The starting design is a nanobody that sits against helices of a (2Fe-2S) ferredoxin domain-containing protein from Bacteriovoracales, meeting it through CDR2 and CDR3. All structures and binding effects described here are computed, and none has been tested by experiment.

Target sequence: MAKEHDTNLFKKHIFICKSCKKNDCPMLEDAMALKSELKSYFNEKYGKGVVRVTSSDCLGKCREGIHIVSYPEAKWFKDGTKKSARDLIDYVDSSI

Starting nanobody: QVQLQESGGGLVQAGDSLRLSCAASGRFDSTYTMGWFRQAPGKEREFVAASGSFTDYADSVKGRFTISRNNAKNTVYLQMNSLKPEDTAVYYCVAARFLFYLREGPNSPKLYWGQGTQVTVSS

Predicted structure:
């Protein structure tokens, strides 16, 4: 049996869908670029272990550009691109 | 103690190519985004290209200019092909911790500027 872990391991956990498409065009490179910038920014500003950025396979919402979700508040964003880092940073900085 | 040193500017004719270089030193190691802005006479500085978490170009140069980077030499290059008179400007090497700082515009206090190199394209 898997053991229960502590809840709220991170102040925020950002999931970025790497499988998302827009107009049937894969957006993997954009997703990886977005993840890279967010991860680097949050680690530098807050220290490691505070805001986690994770790429995921299909989040069940795959056709309207990159989907991003922030936990624990379960806030969803759609139509993300490699240029979306500032918007997500502003959201996290204002809500953490 | 110049930490961003541009070179390669000059006078060329329309249709020619030119390659700019920017050598970085000091704090600007391979983890920094590097890029280029330009300023034409009487105009504001404008973004040209960046190499960081991804590669980005201004629409006006896409397809004609290519940015590249040699991390071993800590040097960024801007290959400028099919030059036009409207490309005439002072080209500035720029460094920043994150690429999105470059896209926020030339007035961001997070940008570190080289001295600039003149590119003149005659018709």
């Amino acid at each position: 049996m898997a053991k229960e872990h502590d809840t709220n391991l991170f102040k925020k956990h950002i999931f970025i869908c790497k499988s998302c498409k827009k107009n049937d065009c894969p957006m993997l490179e954009d997703a990886m670029a977005l993840k890279s910038e967010l991860k680097s920014y949050f680690n530098e500003k807050y220290g490691k272990g505070v805001v986690r950025v994770t790429s995921s396979d299909c989040l069940g919402k795959c056709r309207e550009g990159i989907h991003i979700v922030s936990y624990p508040e379960a806030k969803w964003f759609k139509d993300g691109t490699k240029k979306s880092a500032r918007d997500l940073i502003d959201y996290v900085d204002s809500s953490i | 103690q110049v930490q961003l040193q541009e070179s390669g500017g000059g006078l060329v004719q329309a249709g020619d190519s030119l390659r700019l270089s920017c050598a970085a030193s000091g704090r600007f190691d391979s983890t920094y985004t590097m890029g280029w802005f330009r300023q034409a006479p009487g105009k504001e500085r404008e973004f040209v290209a960046a190499s960081g978490s991804f590669t980005d170009y201004a629409d006006s140069v896409k397809g004609r200019f290519t940015i590249s980077r040699n991390n071993a030499k800590n040097t960024v290059y801007l290959q400028m092909n099919s030059l036009k008179p409207e490309d005439t400007a002072v080209y500035y090497c720029v460094a920043a911790r994150f690429l999105f700082y470059l896209r926020e515009g030339p007035n961001s206090p997070k940008l570190y500027w080289g001295q600039g190199t003149q590119v003149t394209v005659s018709s």

Residues are numbered sequentially along each chain, not by an antibody scheme. In CDR3, Phe98 lies against target Ser40, Tyr41 and Glu44, and Phe100 settles among target Glu37, Tyr41, Ala85, Arg86 and Ile89. The binder backbone at Leu99 and Phe100 hydrogen-bonds to Glu37. Binder Arg97 and Glu104 form salt bridges with target Glu44 and Arg86, respectively, while Arg103 sits near the like charge of target Lys83. In CDR2, Ser53 hydrogen-bonds to target Glu37, and Phe54 rests on target Ala33 and Lys82. This design is the first incumbent, the best so far, on which mutations are made.

## Round 1

With p.Phe98Ser + p.Tyr101Ser, predicted binding is much weaker, and the model cannot place the nanobody reliably. Tyr101 only grazes target Tyr41 and Arg86, so losing the well-packed Phe98 ring is the likelier cause, though the pair cannot establish that.

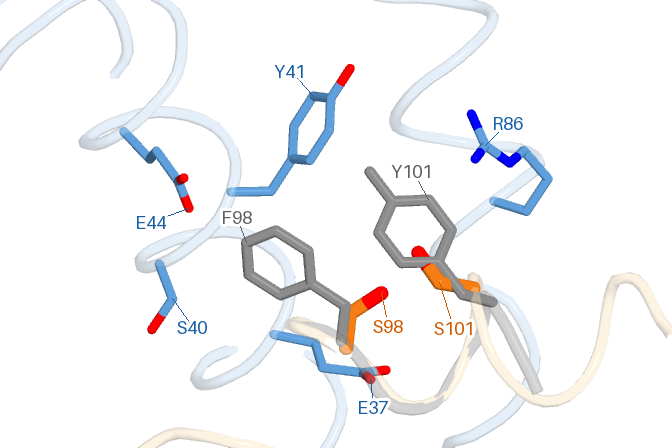
p.Phe98Ser + p.Tyr101Ser overlaid on the incumbent's pose near target Tyr41 and Glu44, with old side chains gray, new ones orange and target residues blue. Dashes in these pictures mark polar contacts in a single prediction; the text follows the consensus of the predictions, so the two can differ.

## Round 2

The pair p.Phe100Gln + p.Glu104Asp ranks far worse. No dependable pose emerges. Polar glutamine probably suits target Tyr41, Ala85 and Ile89 poorly, but the acid paired with target Arg86 is shortened at the same time.

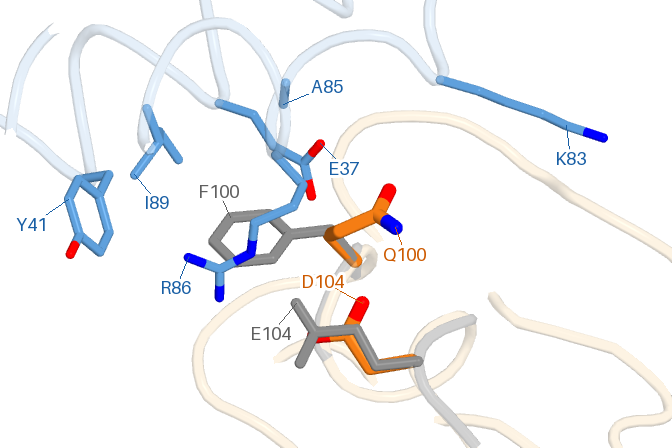
p.Phe100Gln + p.Glu104Asp overlaid on the incumbent's pose near target Tyr41, Arg86 and Ile89.

## Round 3

On its own, p.Phe98His is predicted to impair binding. Its contacts are uncertain, but a smaller, more polar ring may cover target Ser40, Tyr41 and Glu44 less well.

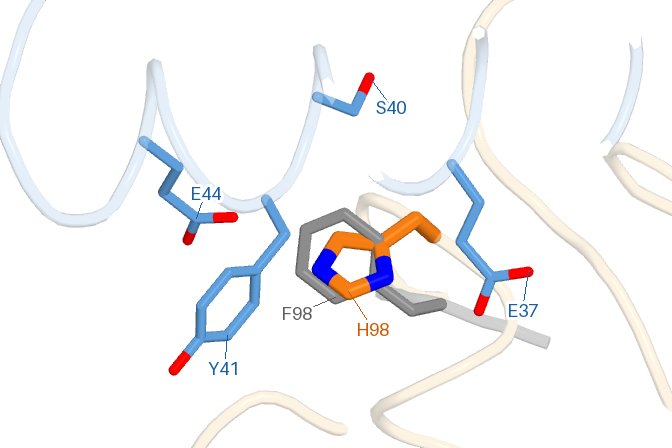
p.Phe98His beside target Ser40, Tyr41 and Glu44.

## Round 4

Predicted binding is reduced by p.Phe100Leu + p.Glu104Tyr, and the placement becomes doubtful. Leucine stays hydrophobic but lacks the flat ring, and neutral tyrosine cannot form a salt bridge with target Arg86. Either loss could matter.

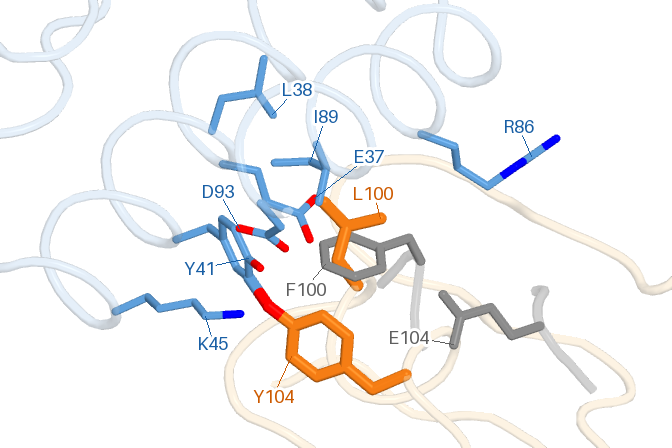
p.Phe100Leu + p.Glu104Tyr with target Tyr41, Arg86 and Ile89.

## Round 5

The p.Arg97His variant is less likely to bind, by the model. Its pose is unresolved, plausibly because histidine, shorter and mostly uncharged, cannot sustain the salt bridge to target Glu44.

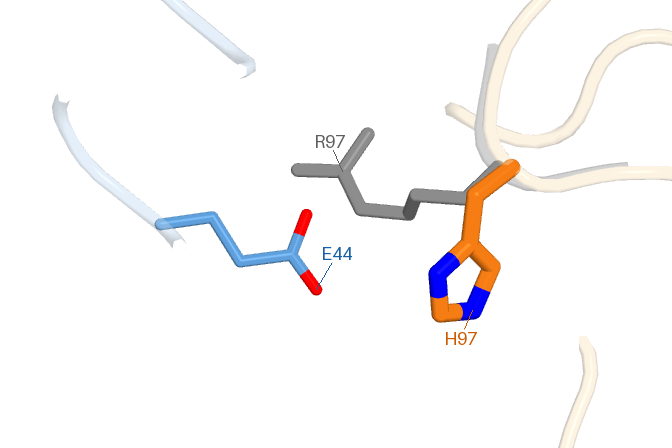
p.Arg97His beside target Glu44.

## Round 6

With p.Leu99Phe + p.Glu104Asp, predicted binding is improved, and the variant becomes the incumbent. Phe99 keeps the backbone hydrogen bond to target Glu37, and Asp104 keeps the salt bridge to target Arg86. Elsewhere, binder Arg103 now leans on target Lys83, while binder Ser53 loses its hydrogen bond. Neither mutation can be credited alone, but the tolerance of Asp104 points to Gln100 as the trouble in round 2.

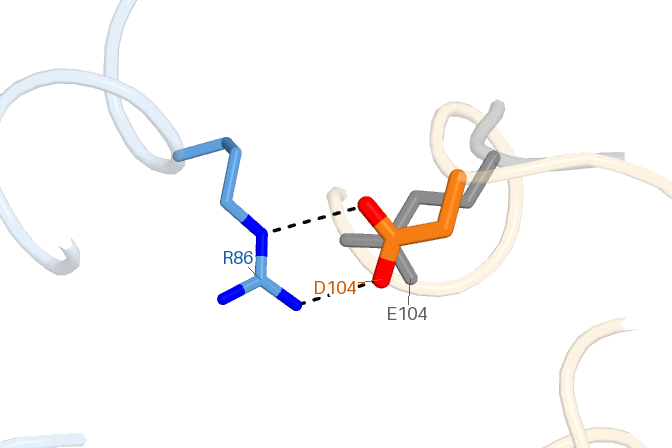
p.Glu104Asp beside target Arg86.

## Round 7

Combining p.Arg97Tyr + p.Phe98Ile makes predicted binding much weaker and leaves no trustworthy pose. The charge facing target Glu44 and the ring against target Tyr41 disappear together, and both probably contribute.

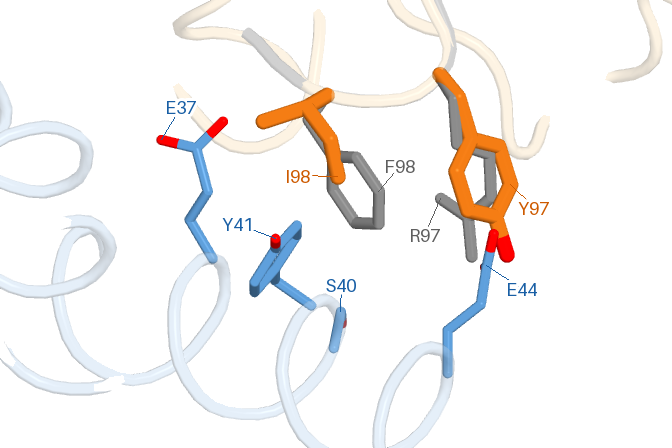
p.Arg97Tyr + p.Phe98Ile overlaid on the incumbent's pose near target Tyr41 and Glu44.

## Round 8

The pair p.Phe54Tyr + p.Arg103Asn ranks better and is carried forward. Tyr54 preserves packing against target Ala33 and Lys82, though here it lacks the contact that Phe54 makes with target Lys83 in the incumbent. Asn103 only brushes that lysine. Removing a positive charge beside it may relieve repulsion, but the tyrosine's share cannot be separated out.

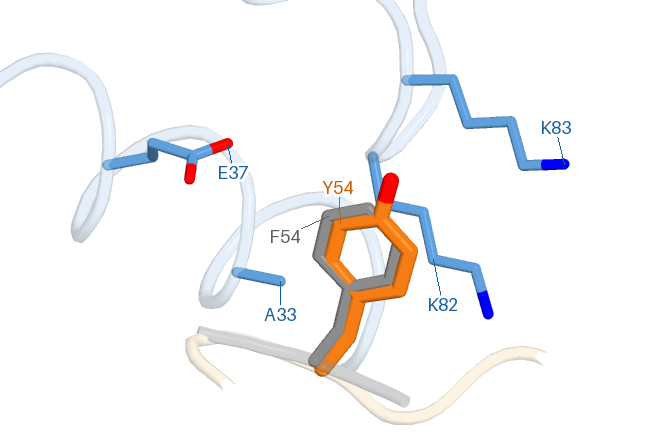
p.Phe54Tyr with target Ala33, Lys82 and Lys83.

## Round 9

After p.Ser53Arg + p.Phe99Arg, the nanobody is far less likely to bind, by the model. In the incumbent both positions hydrogen-bond to target Glu37, Ser53 having regained its bond. The variant has no reliable placement, so perhaps two long, charged side chains are hard to accommodate even beside an acid.

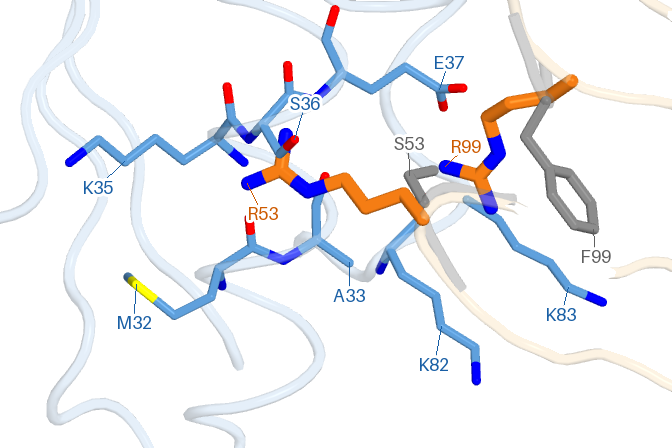
p.Ser53Arg + p.Phe99Arg overlaid on the incumbent's pose near target Ser36, Glu37 and Lys82.

## Round 10

Predicted binding is stronger with p.Ser53Tyr, which joins the incumbent. Where serine offers a hydrogen bond to target Glu37, tyrosine lies along target Ser36, Glu37 and Ser40 and hydrogen-bonds to Ser40. The gain plausibly comes from covering more of the helix while still supplying a polar partner.

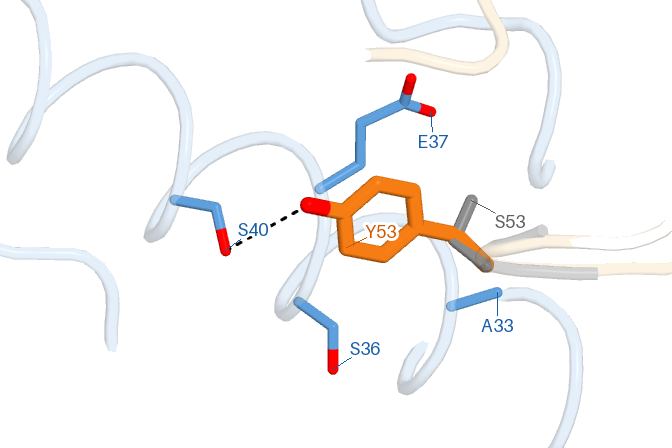
p.Ser53Tyr with target Ser36, Glu37 and Ser40.

## Round 11

The mutation p.Phe98Leu greatly reduces predicted binding. Leucine still touches target Ser40 and Tyr41 but no longer packs against Glu44. Binder Arg97 also loses its salt bridge to Glu44, and binder Tyr54 loses a regained contact with target Lys83. Hydrophobicity alone seems insufficient, and the ring may help position its neighbors.

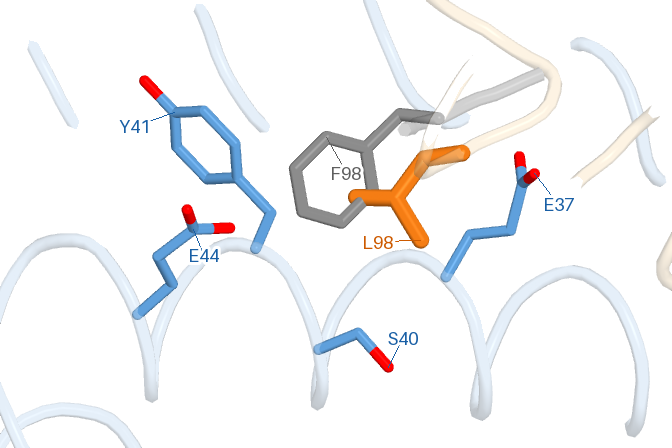
p.Phe98Leu with target Ser40, Tyr41 and Glu44.

## Round 12

The variant p.Arg97His + p.Phe100Leu ranks far worse. With no credible pose, the explanation is an inference that echoes rounds 4 and 5: the binder gives up both its charge pairing with target Glu44 and its ring between the helices.

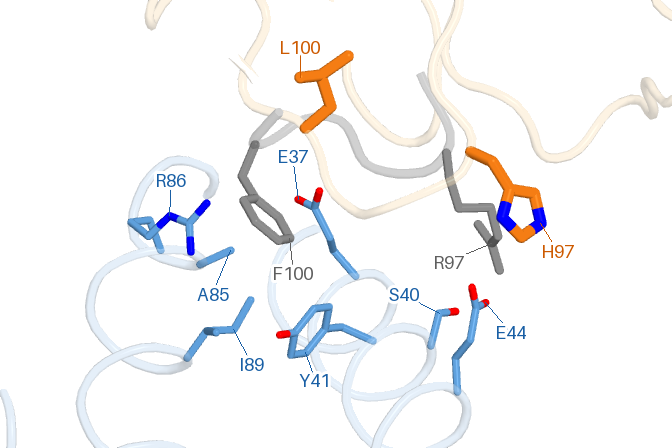
p.Arg97His + p.Phe100Leu overlaid on the incumbent's pose near target Tyr41, Glu44 and Ile89.

## Round 13

By itself, p.Tyr53Arg is predicted to impair binding. Arginine hydrogen-bonds to target Ser36 and Ser40 and adds a salt bridge to Glu37. However, the packing against Ser40 goes, as does that of binder Phe100 against Glu37. The new polar bonds may not repay the lost packing and the cost of stripping water from charged groups.

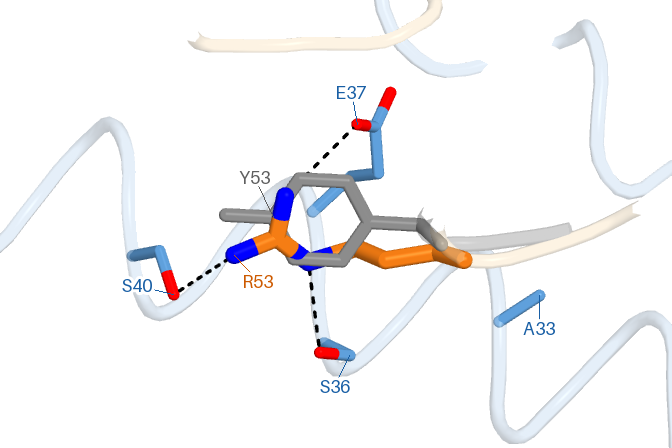
p.Tyr53Arg with target Ser36, Glu37 and Ser40.

## Round 14

With p.Tyr54Arg, predicted binding is much weaker. The new contacts cannot be trusted, but the old ring rests on target Ala33, Lys82 and Lys83, where another positive charge would likely be repelled.

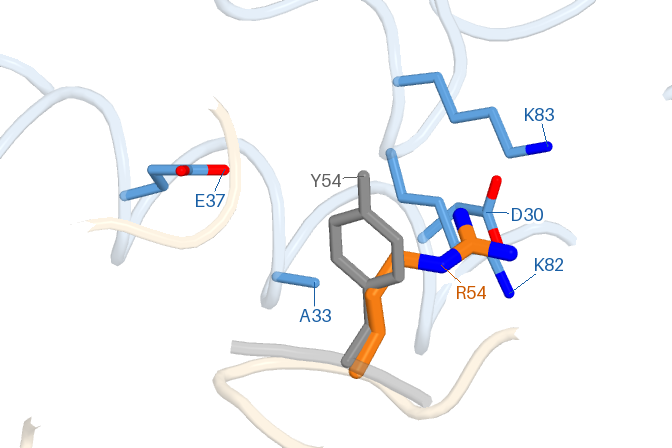
p.Tyr54Arg overlaid on the incumbent's pose near target Ala33, Lys82 and Lys83.

## Round 15

Repeated on the present incumbent, p.Phe98His ranks far worse. Histidine stays against target Ser40 and Tyr41 but trades packing on Glu44 for a hydrogen bond, and binder Phe100 loses contact with target Ala85. As in round 3, a polar ring seems a poor substitute for phenylalanine.

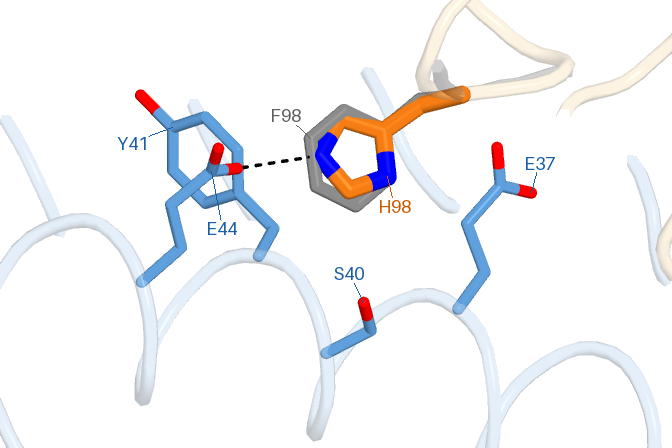
p.Phe98His with target Glu37, Ser40, Tyr41 and Glu44.

## Round 16

Together, p.Asp56Glu + p.Arg97Tyr sharply reduce predicted binding. In CDR2, Glu56 keeps the aspartate's salt bridge to target Lys83, packs against it and adds a bridge to Lys82. Tyr97, however, scarcely reaches target Glu44, and binder Phe98 loses its packing there. The losses at Glu44 probably outweigh the gains, although Glu56 is never tested alone.

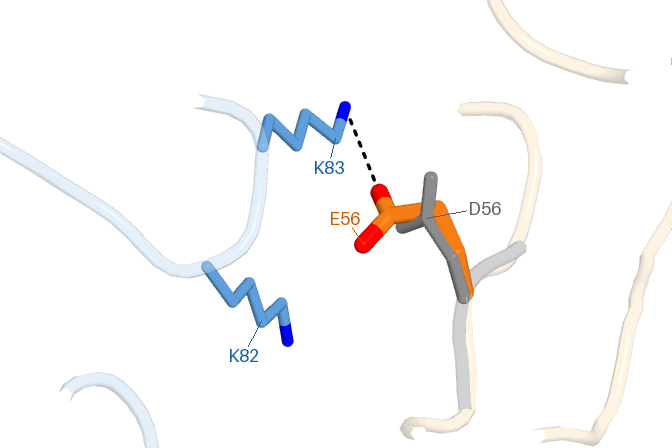
p.Asp56Glu beside target Lys82 and Lys83.

## What the target favors

The best design is the incumbent from round 10, which carries p.Ser53Tyr + p.Phe54Tyr + p.Leu99Phe + p.Arg103Asn + p.Glu104Asp. It ranks far better than the start, and its interface is modeled with confidence.

Final nanobody: QVQLQESGGGLVQAGDSLRLSCAASGRFDSTYTMGWFRQAPGKEREFVAASGYYTDYADSVKGRFTISRNNAKNTVYLQMNSLKPEDTAVYYCVAARFFFYLNDGPNSPKLYWGQGTQVTVSS

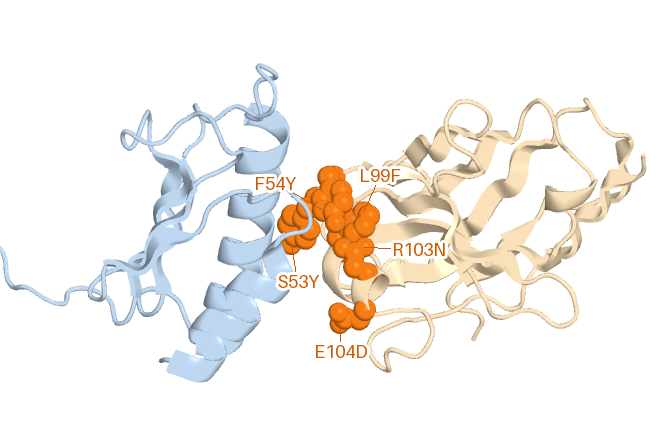
The whole final complex, with the target pale blue, the binder pale orange and side chains that differ from the start as orange spheres.

The predictions favor a CDR3 core with arginine at 97 paired to target Glu44, phenylalanine at 98 over target Ser40, Tyr41 and Glu44, and phenylalanine at 100 reaching from target Tyr41 to Ala85 and Ile89. The binder backbone at 99 and 100 holds target Glu37, and an acid at 104 meets target Arg86.

Around this core, they favor tyrosine at 53 along the helix, an aromatic ring at 54 and an acid at 56 by the target's loop lysines, with the binder's Thr55 backbone bonded to Lys82. Binder Phe99 and neutral Asn103 belong to improved designs, but neither is tested alone.

The predictions argue against smaller or more polar side chains at 98 and, on the evidence of paired mutations, at 100. They also disfavor losing the charge at 97 or placing arginine at 53 or 54. In these models, an extra hydrogen bond or salt bridge does not make up for lost aromatic packing.